Antibody variants against RNA polymerase subunit sigma-70

The target is RNA polymerase subunit sigma-70 from Alphaproteobacteria: MVSLSQIELLLPELRAFAQAIGDTRDDAEDLVQDAIERALRAADPPGKLSELRPWLFRVIRNLHYDELRKRRVRREYLADAIRQSDIAAPQAETERDVLLRRAFDRLPAERREILFLVDVLGLKYSETAEVLGLAPGTVMSRLSRARRALLALVDGDEAPQDETPATGKSAEHARSE

The starting antibody Fv, with heavy (H:) and light (L:) chains each numbered sequentially: VH: QVQLQESGPGLVKPSETLSLTCTVSGFSVGLYVWHWVRQAPGKGLEWLGVISVLLGPNYNTPFTSRLTISVDTSKNQFSLKLSSVTAADTAVYYCARFTLSGEAHWGQGTLVTVSS VL: EIVLTQSPDFQSVTPKEKVTITCRASQSKDITVHWYQQKPDQSPKLLIKHTSELVSGIPSRFSGSGSGTDFTLTINSLEAEDAATYYCQQLGLYSSTFGQGTKLEIK

Predicted starting complex, target first:
Amino acid sequence: MVSLSQIELLLPELRAFAQAIGDTRDDAEDLVQDAIERALRAADPPGKLSELRPWLFRVIRNLHYDELRKRRVRREYLADAIRQSDIAAPQAETERDVLLRRAFDRLPAERREILFLVDVLGLKYSETAEVLGLAPGTVMSRLSRARRALLALVDGDEAPQDETPATGKSAEHARSE
Amino acid sequence: QVQLQESGPGLVKPSETLSLTCTVSGFSVGLYVWHWVRQAPGKGLEWLGVISVLLGPNYNTPFTSRLTISVDTSKNQFSLKLSSVTAADTAVYYCARFTLSGEAHWGQGTLVTVSS
Amino acid sequence: EIVLTQSPDFQSVTPKEKVTITCRASQSKDITVHWYQQKPDQSPKLLIKHTSELVSGIPSRFSGSGSGTDFTLTINSLEAEDAATYYCQQLGLYSSTFGQGTKLEIK
């Protein structure tokens, strides 16, 4: 059983991840609340904190993509919505910090989540693969592409196209939204 | 290969502000999380705080009123300012990168002496 | 907010002996600790991560164990080069805490 003390310990991480992948601050809080409810009701959650962490991130990610799937159906009949990933900005930021945060927010969700899991949180590639539902070897290549896309946006360039010289067949499906 | 190098004045007068910079090489400062740790002569390691561009700073409780940590991605650096210093702030200051996966990268450390 | 208390503060040991250093957390939480070795005028060097995972390149005479609030670093068959100060560390997402250190000297 997941204990309340384990949840309290992980709560800042859960919120940070939800804010990184969510569309709005309200969406991020809803994701965390839903993830906590699922963790408390889970029949067989991981007992170790090191295993519980990626498990909870996967719960948040799955809830997020389930909601995005519902929204895409709805949005095909309604006006388009601009993503607003407004992390409450620190009160005294440099122009550089704003540019980097803005570049991060412009990335597709898949690139934001892998950058956050690996570069910000510092998860192992195997843990990241578990959260994202990817093969372990795929994490390195996706991370490399996400980092390049971020840097291109920071520099004001268009994000680089993913040019894989005829090496893997599955990359095209992984890239299509 | 991540390399971190601390720099700044080695001597600071009491009541003034201690200011240090960590230069990162072989690696981009980027979105990563960066730490400051210090060690007074003959004493143990003391965690000071952490910074990331996305999450902002977080400080060890005794330092929340005196400590500012910031990042400058254009220079590939992050910095520490500790105001109102006393002799108790004399220490070797380390910048470091710690990850939840268990990686640890330390600078070589720089001694800062607080003395009149 | 977690305080880590190491024991002993200091130990003088004979080469080839087994050495045990403990680290106790102030709160009964499910945490892991990392173990560092620091020699004079050097940066800390990571030995053990996540309580029991030996870091690549570290001699197998080092091992770690523990759970709950109690954690142990063990050096089987101490070598002269192992004279150093040892620290445990707890690492959160956005925080960290170190134990006060244990100094090992060679008799």
């Amino acid at each position: 059983m997941v204990s309340l003390s384990q949840i309290e310990l992980l709560l800042p991480e859960l919120r940070a991840f939800a804010q990184a992948i969510g569309d709005t601050r309200d969406d991020a809080e809803d994701l965390v609340q839903d993830a906590i409810e699922r963790a408390l009701r889970a029949a067989d959650p991981p007992g170790k904190l090191s295993e519980l962490r990626p498990w909870l991130f996967r719960v948040i990610r799955n809830l997020h993509y389930d909601e995005l799937r519902k929204r895409r159906v709805r949005r095909e009949y309604l006006a388009d919505a601009i993503r607003q990933s407004d992390i409450a900005a620190p009160q005294a930021e440099t122009e550089r910090d704003v540019l980097l945060r803005r570049a991060f927010d412009r990335l597709p969700a898949e690139r934001r989540e892998i950058l956050f899991l690996v570069d910000v949180l510092g998860l192992k590639y195997s843990e990241t693969a578990e959260v994202l539902g990817l093969a372990p070897g795929t994490v390195m290549s996706r991370l490399s592409r996400a980092r390049r896309a971020l840097l291109a946006l920071v520099d004001g360039d268009e994000a680089p196209q993913d040019e894989t010289p005829a090496t893997g067949k599955s990359a095209e499906h992984a890239r299509s939204e | 290969q991540v390399q971190l190098q601390e720099s700044g004045p080695g001597l600071v007068k009491p009541s003034e502000t201690l200011s240090l910079t960590c230069t990162v090489s072989g690696f981009s400062v980027g979105l990563y999380v960066w730490h400051w740790v210090r060690q007074a002569p003959g004493k143990g390691l003391e965690w000071l705080g952490v910074i990331s561009v996305l999450l902002g700073p977080n400080y060890n409780t005794p330092f929340t009123s005196r400590l500012t940590i910031s990042v400058d991605t254009s220079k590939n650096q992050f910095s520490l300012k500790l105001s109102s210093v006393t002799a108790a702030d004399t220490a070797v200051y380390y910048c470091a990168r710690f990850t939840l996966s268990g990686e640890a990268h330390w600078g070589q450390g720089t001694l800062v002496t607080v003395s009149s | 907010e977690i305080v880590l208390t190491q024991s002993p503060d200091f130990q003088s040991v004979t080469p080839k002996e087994k050495v045990t250093i403990t680290c106790r957390a102030s709160q009964s939480k499910d945490i892991t600790v990392h173990w560092y070795q620091q020699k004079p005028d050097q940066s800390p060097k990571l030995l053990i991560k996540h309580t029991s995972e030996l870091v690549s390149g570290i001699p197998s005479r080092f091992s770690g164990s523990g759970s709950g609030t109690d954690f142990t670093l063990t050096i089987n068959s101490l070598e002269a080069e192992d004279a150093a100060t040892y620290y445990c560390q707890q690492l959160g997402l956005y925080s960290s805490t170190f134990g006060q250190g244990t100094k090992l000297e060679i008799k």

All structures and outcomes here are computed from predictions of the interface, not measured.

The first candidate is H:Y32R + L:S52D. H:Tyr32, in CDR-H1, rests against target Asp119 and hydrogen-bonds to target Arg147, while L:Ser52, in CDR-L2, has no stable contact. The pair is predicted to be helpful and becomes the parent, the design on which further edits are made. H:Arg32 forms a salt bridge with Asp119, which probably outweighs its closeness to the positive Arg147. L:Asp52 has no steady partner in this model.

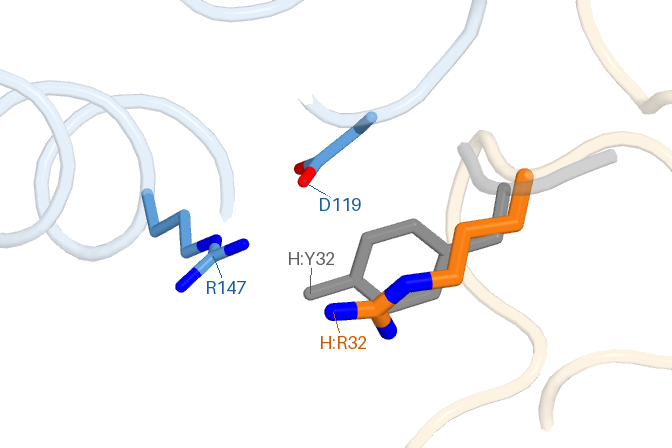
H:Y32R, with the old side chain gray, the new one orange, and target Asp119 and Arg147 blue. Throughout, dashed lines are the polar contacts of just the one model drawn; a bond that most other predictions lack is treated as absent in the text.

Next comes H:L31I + H:L100D. H:Leu31 sits against a hydrophobic patch of Leu100, Phe104, Leu115 and Leu150 (unprefixed residues are always the target's). H:Leu100, in CDR-H3, touches Glu13, Arg53 and Leu121. Computed binding goes down, and the parent stays. H:Ile31 trades Leu150 for Asp119 and Val120, while H:Asp100 keeps its backbone hydrogen bond to Leu121 but loses Glu13 and Arg53. Either loss of leucine packing could be responsible.

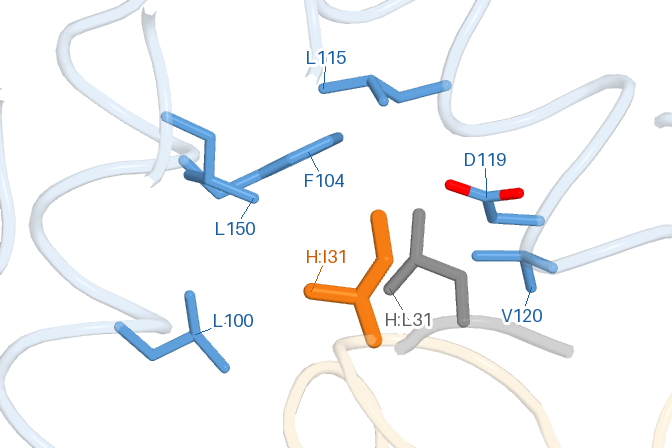
H:L31I among target Leu100, Phe104, Leu115 and Leu150.

In H:V53K + H:R97V, the CDR-H2 valine lies against Asp97, Leu100 and Arg101, and the CDR-H3 arginine only grazes Val118, Asp119 and Gly122. This candidate is a poorer predicted binder. H:Lys53 gains a salt bridge to Asp97 and H:Val97 has no stable contact, while H:Leu31 leaves Leu100, Phe104 and Leu115. The new charge pair apparently cannot repay the lost hydrophobic contact.

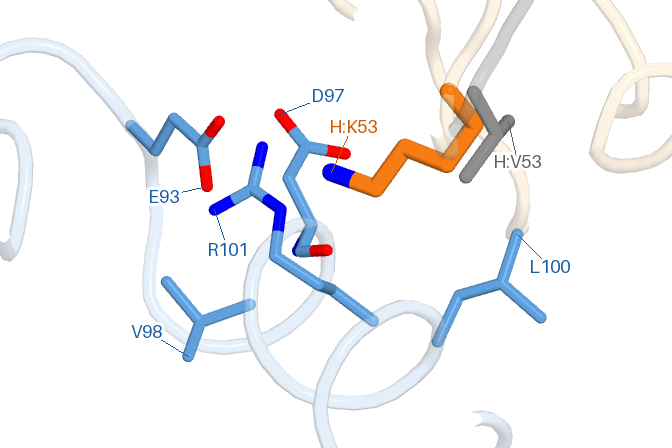
H:V53K beside target Asp97, Leu100 and Arg101.

H:L31F + H:R32G changes both the leucine on the hydrophobic patch and the arginine paired with Asp119. It is computed to be strongly unfavorable. The antibody cannot be placed reliably, so its contacts are unknown. Glycine cannot form the salt bridge, and phenylalanine may crowd the patch.

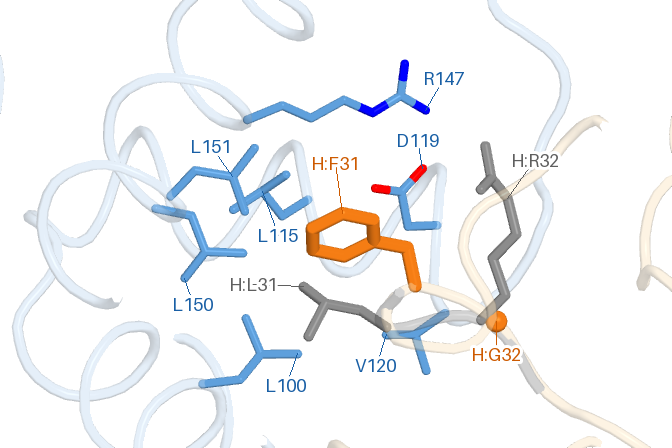
H:L31F + H:R32G laid onto the parent's pose, near target Leu115, Asp119 and Arg147.

H:G30K + H:L55F alters two peripheral residues: H:Gly30 in CDR-H1 brushes target Leu100, and H:Leu55 in CDR-H2 brushes Ile87, Ala88, Phe116 and Val120. Computed binding goes down sharply. No dependable pose emerges to explain why, though a long, charged lysine may fit badly where the loop had a flexible glycine.

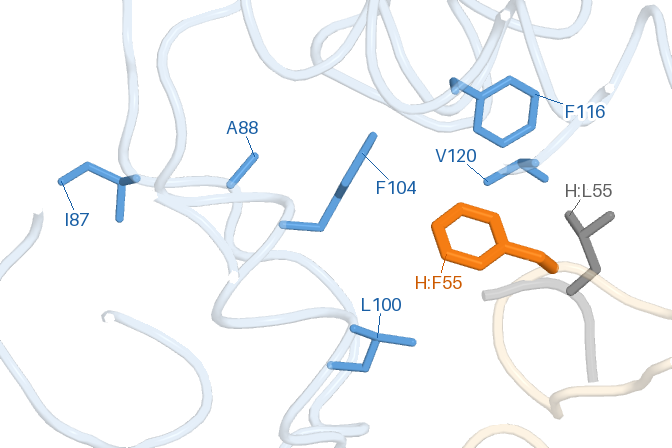
H:L55F near target Ile87, Ala88, Phe116 and Val120.

H:V53F + H:L100N replaces the valine beside Asp97, Leu100 and Arg101 and the leucine that touches Glu13, Arg53 and Leu121. The combination is predicted to be very harmful. The binding geometry is uncertain, but extra bulk at H:53 and lost hydrophobic surface at H:100 are both plausible causes.

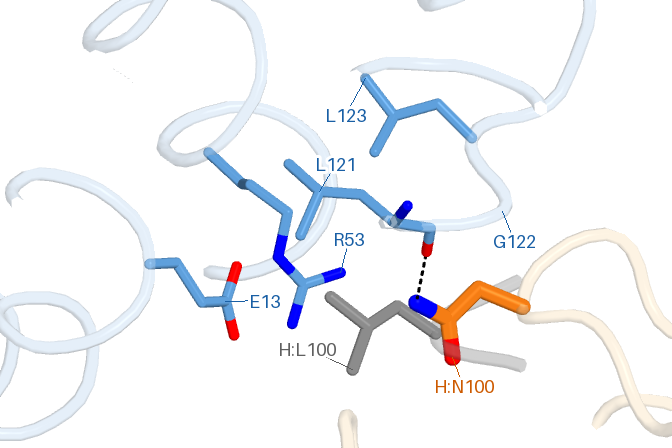
H:L100N near target Glu13, Arg53 and Leu121.

H:L55F + H:P99 brings back the phenylalanine, now with the edit H:T99P. H:Leu55 has only glancing contacts, and H:Thr99, in CDR-H3, lies on Gly122. The result is a better predicted binder and the new parent. H:Phe55 settles against Phe116, H:Pro99 stays on Gly122, and in a shifted pose H:Leu100 reaches Leu123 while H:Ser101 hydrogen-bonds to Glu127. Aromatic packing or a stiffer loop could contribute. Since phenylalanine is tolerated here, H:G30K becomes the likelier problem in the earlier pairing.

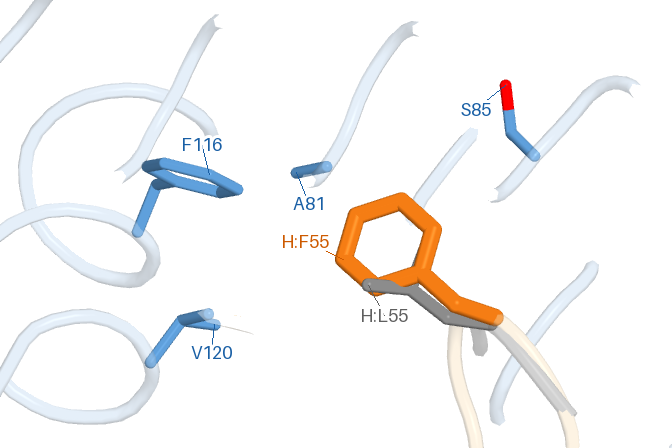
H:L55F near target Phe116 and Val120, with the old binder laid onto the new pose.

H:R32D + L:S95R reverses the charge facing Asp119 and replaces a CDR-L3 serine that has no stable contact. This is computed to be highly unfavorable, and no trustworthy pose is found. Repulsion between H:Asp32 and Asp119 is a likely reason, although the light-chain edit may share the blame.

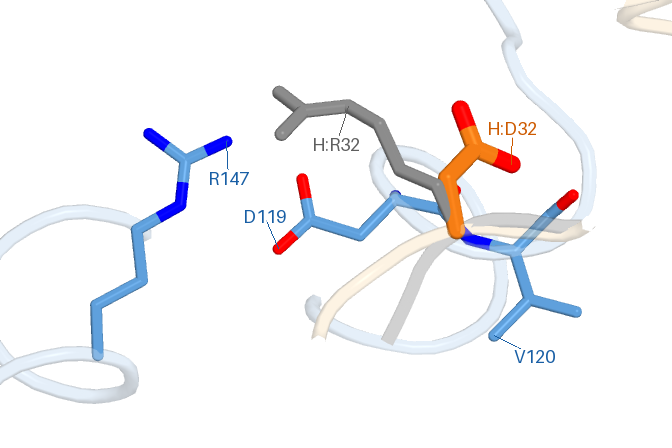
H:R32D laid onto the parent's pose, near target Asp119, Val120 and Arg147.

In H:N58D + H:S101Y, the CDR-H2 asparagine has no regular partner, whereas the serine hydrogen-bonds to the Gly122 backbone and to Glu127 and touches Lys124. Computed binding goes far down. H:Asp58 remains unengaged. The pose shifts, with H:Tyr101 against Ser50, Arg53, Pro54, Leu121 and Leu123 and its backbone bond moved to Leu121, and H:Pro99 loses Gly122. The large ring seems to pull CDR-H3 out of register.

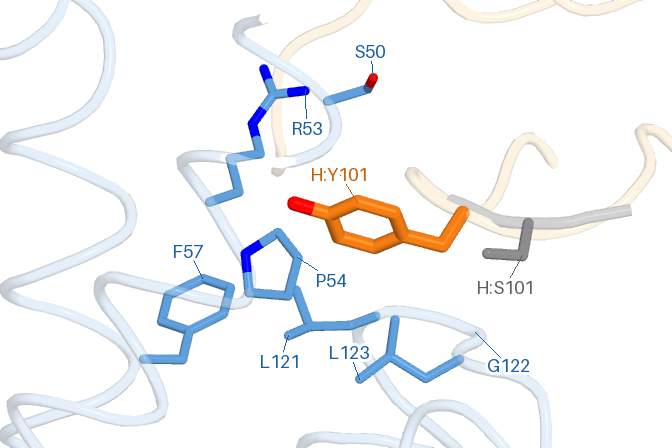
H:S101Y near target Ser50, Arg53 and Leu121, with the parent laid onto the new pose.

H:S101Q + L:E53Q changes the same serine on Gly122, Lys124 and Glu127, plus a CDR-L2 glutamate without a steady contact. It is a much poorer predicted binder. As the pose moves, H:Gln101 keeps the Gly122 backbone bond and touches Leu123, Lys124 and Glu127, but no longer hydrogen-bonds to Glu127. L:Gln53 finds no partner. These modest changes do not explain so large a drop, though both H:101 variants suggest a preference for a small residue.

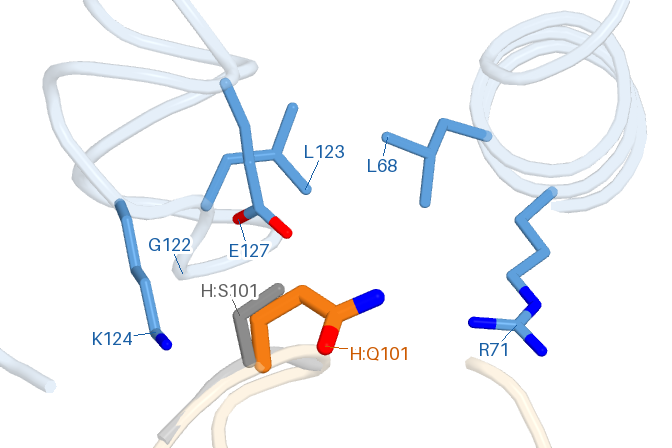
H:S101Q near target Gly122, Lys124 and Glu127, with the parent laid onto the new pose.

H:P57I + L:T32N replaces a CDR-H2 proline resting on Gln91 and an unengaged CDR-L1 threonine. Together the edits are predicted to be very harmful. L:Asn32 reaches Leu49, but H:Ile57 loses Gln91 and H:Leu31 loses target Leu100. The proline may help hold its loop in shape.

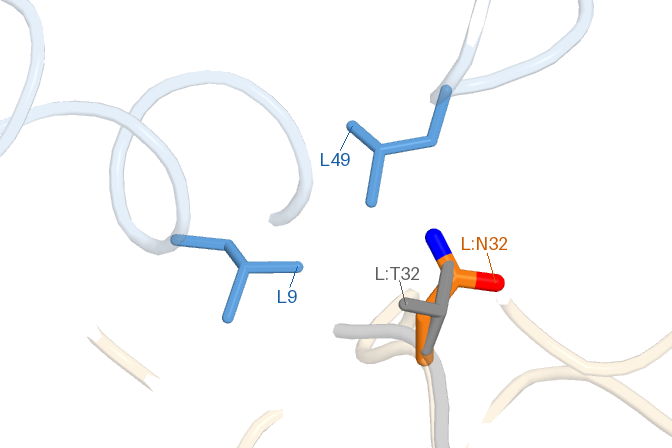
L:T32N near target Leu9 and Leu49, with the parent laid onto the new pose.

H:V53D + H:R97Y returns to the valine on Asp97, Leu100 and Arg101 and the arginine skimming Val118, Asp119 and Gly122. Computed binding goes down steeply, leaving no reliable structure to inspect. An aspartate could be repelled by Asp97, and a tyrosine could disturb the base of CDR-H3.

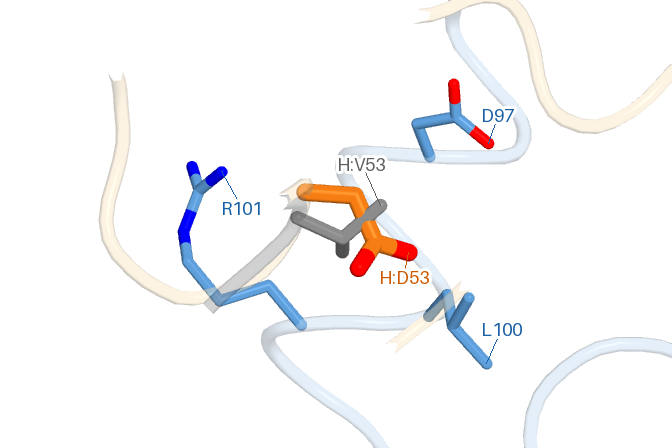
H:V53D laid onto the parent's pose, near target Asp97, Leu100 and Arg101.

H:F55I + H:P57T exchanges the CDR-H2 residues that lie on Phe116 and Gln91, respectively. The pair is computed to be unfavorable. H:Ile55 loses Phe116 and only grazes Ile87 and Val120, while H:Thr57 scarcely reaches Gln91. Looser packing at either site may explain the decline.

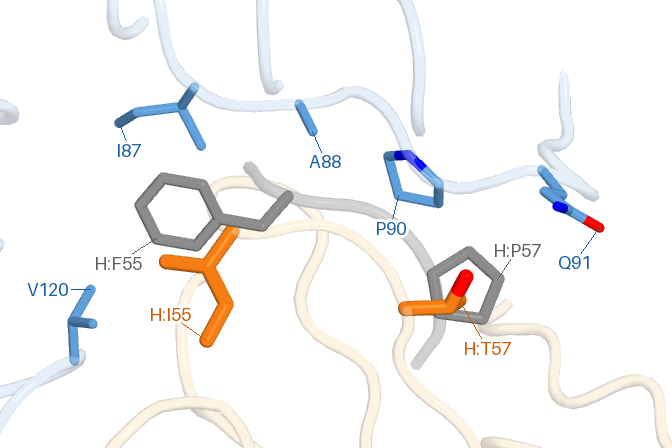
H:F55I + H:P57T near target Ile87, Gln91 and Val120, with the parent laid onto the new pose.

H:P99T + L:G92L restores threonine at the position on Gly122 and adds a side chain to a CDR-L3 glycine with no stable contact. Computed binding goes up, and this candidate becomes the parent. L:Leu92 meets Leu9, and H:Thr99 keeps Gly122. In the shifted pose H:Val33 regains Val120, H:Leu54 takes over Phe116 from H:Phe55, and H:Ser101 loses its Glu127 bond. The new contact between leucines is a plausible source of the gain, and proline at H:99 appears dispensable.

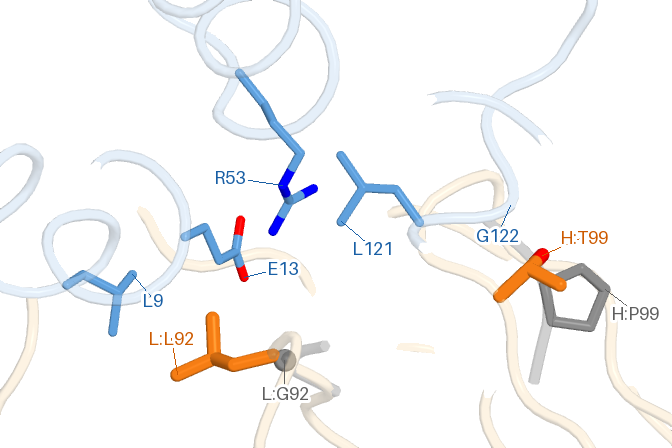
H:P99T + L:G92L near target Leu9 and Gly122, with the old binder laid onto the new pose.

H:V53Y + L:D30Y introduces two tyrosines. H:Val53 touches Asp97, Leu100 and Arg101, and L:Asp30, in CDR-L1, touches Gln6. This is a far poorer predicted binder. H:Tyr53 trades Asp97 for Phe104, and L:Tyr30 lies on Ser5. The pose changes, separating H:Leu54 from Arg101 and breaking a salt bridge that L:Asp52 makes with Lys48 in the parent. The added bulk probably displaces the antibody.

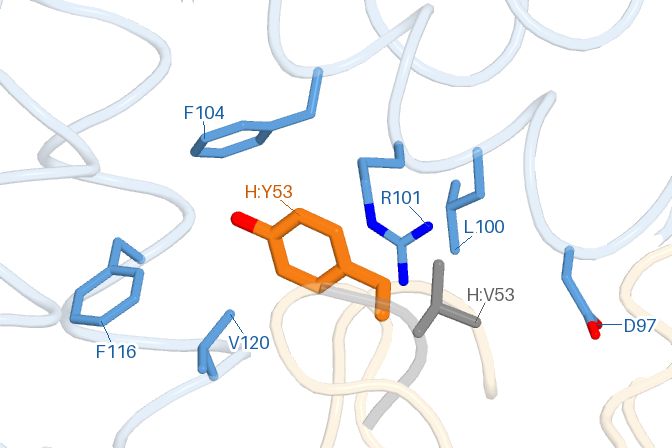
H:V53Y near target Asp97, Leu100, Arg101 and Phe104.

The best design overall carries H:Y32R + H:L55F + L:S52D + L:G92L and is a far better predicted binder than the start, with a confidently modelled interface: VH: QVQLQESGPGLVKPSETLSLTCTVSGFSVGLRVWHWVRQAPGKGLEWLGVISVLFGPNYNTPFTSRLTISVDTSKNQFSLKLSSVTAADTAVYYCARFTLSGEAHWGQGTLVTVSS VL: EIVLTQSPDFQSVTPKEKVTITCRASQSKDITVHWYQQKPDQSPKLLIKHTDELVSGIPSRFSGSGSGTDFTLTINSLEAEDAATYYCQQLLLYSSTFGQGTKLEIK

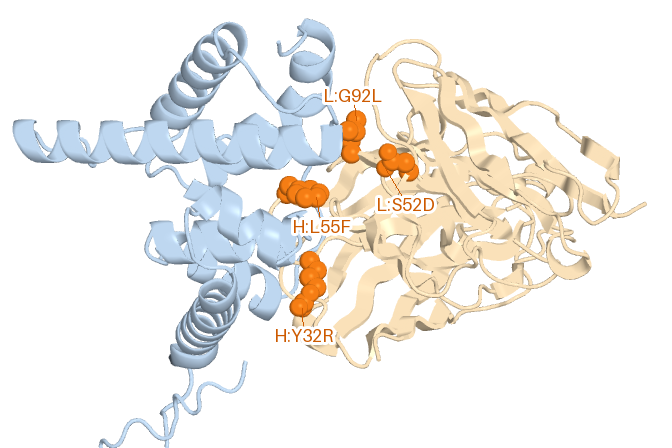
The final complex, with the target pale blue, the binder pale orange, and side chains that differ from the start as orange spheres.

The predictions favor a hydrophobic core supplied by the heavy chain: leucine at H:31 on the patch around Phe104, leucine at H:54 and phenylalanine at H:55 near Phe116, and leucine at H:100 on Arg53 and Leu121. Around it they favor a positive arginine at H:32 facing Asp119, a compact valine at H:53, proline at H:57, and a small polar serine at H:101 along the Gly122 loop. On the light chain, they favor leucine at L:92 against Leu9 and acidic residues at L:52 and L:53 beside Lys48.

They disfavor bulk or charge at H:53, glycine or aspartate at H:32, short polar residues at H:100, and larger side chains at H:101. Because every candidate changes two residues at once, each single-position preference remains an inference.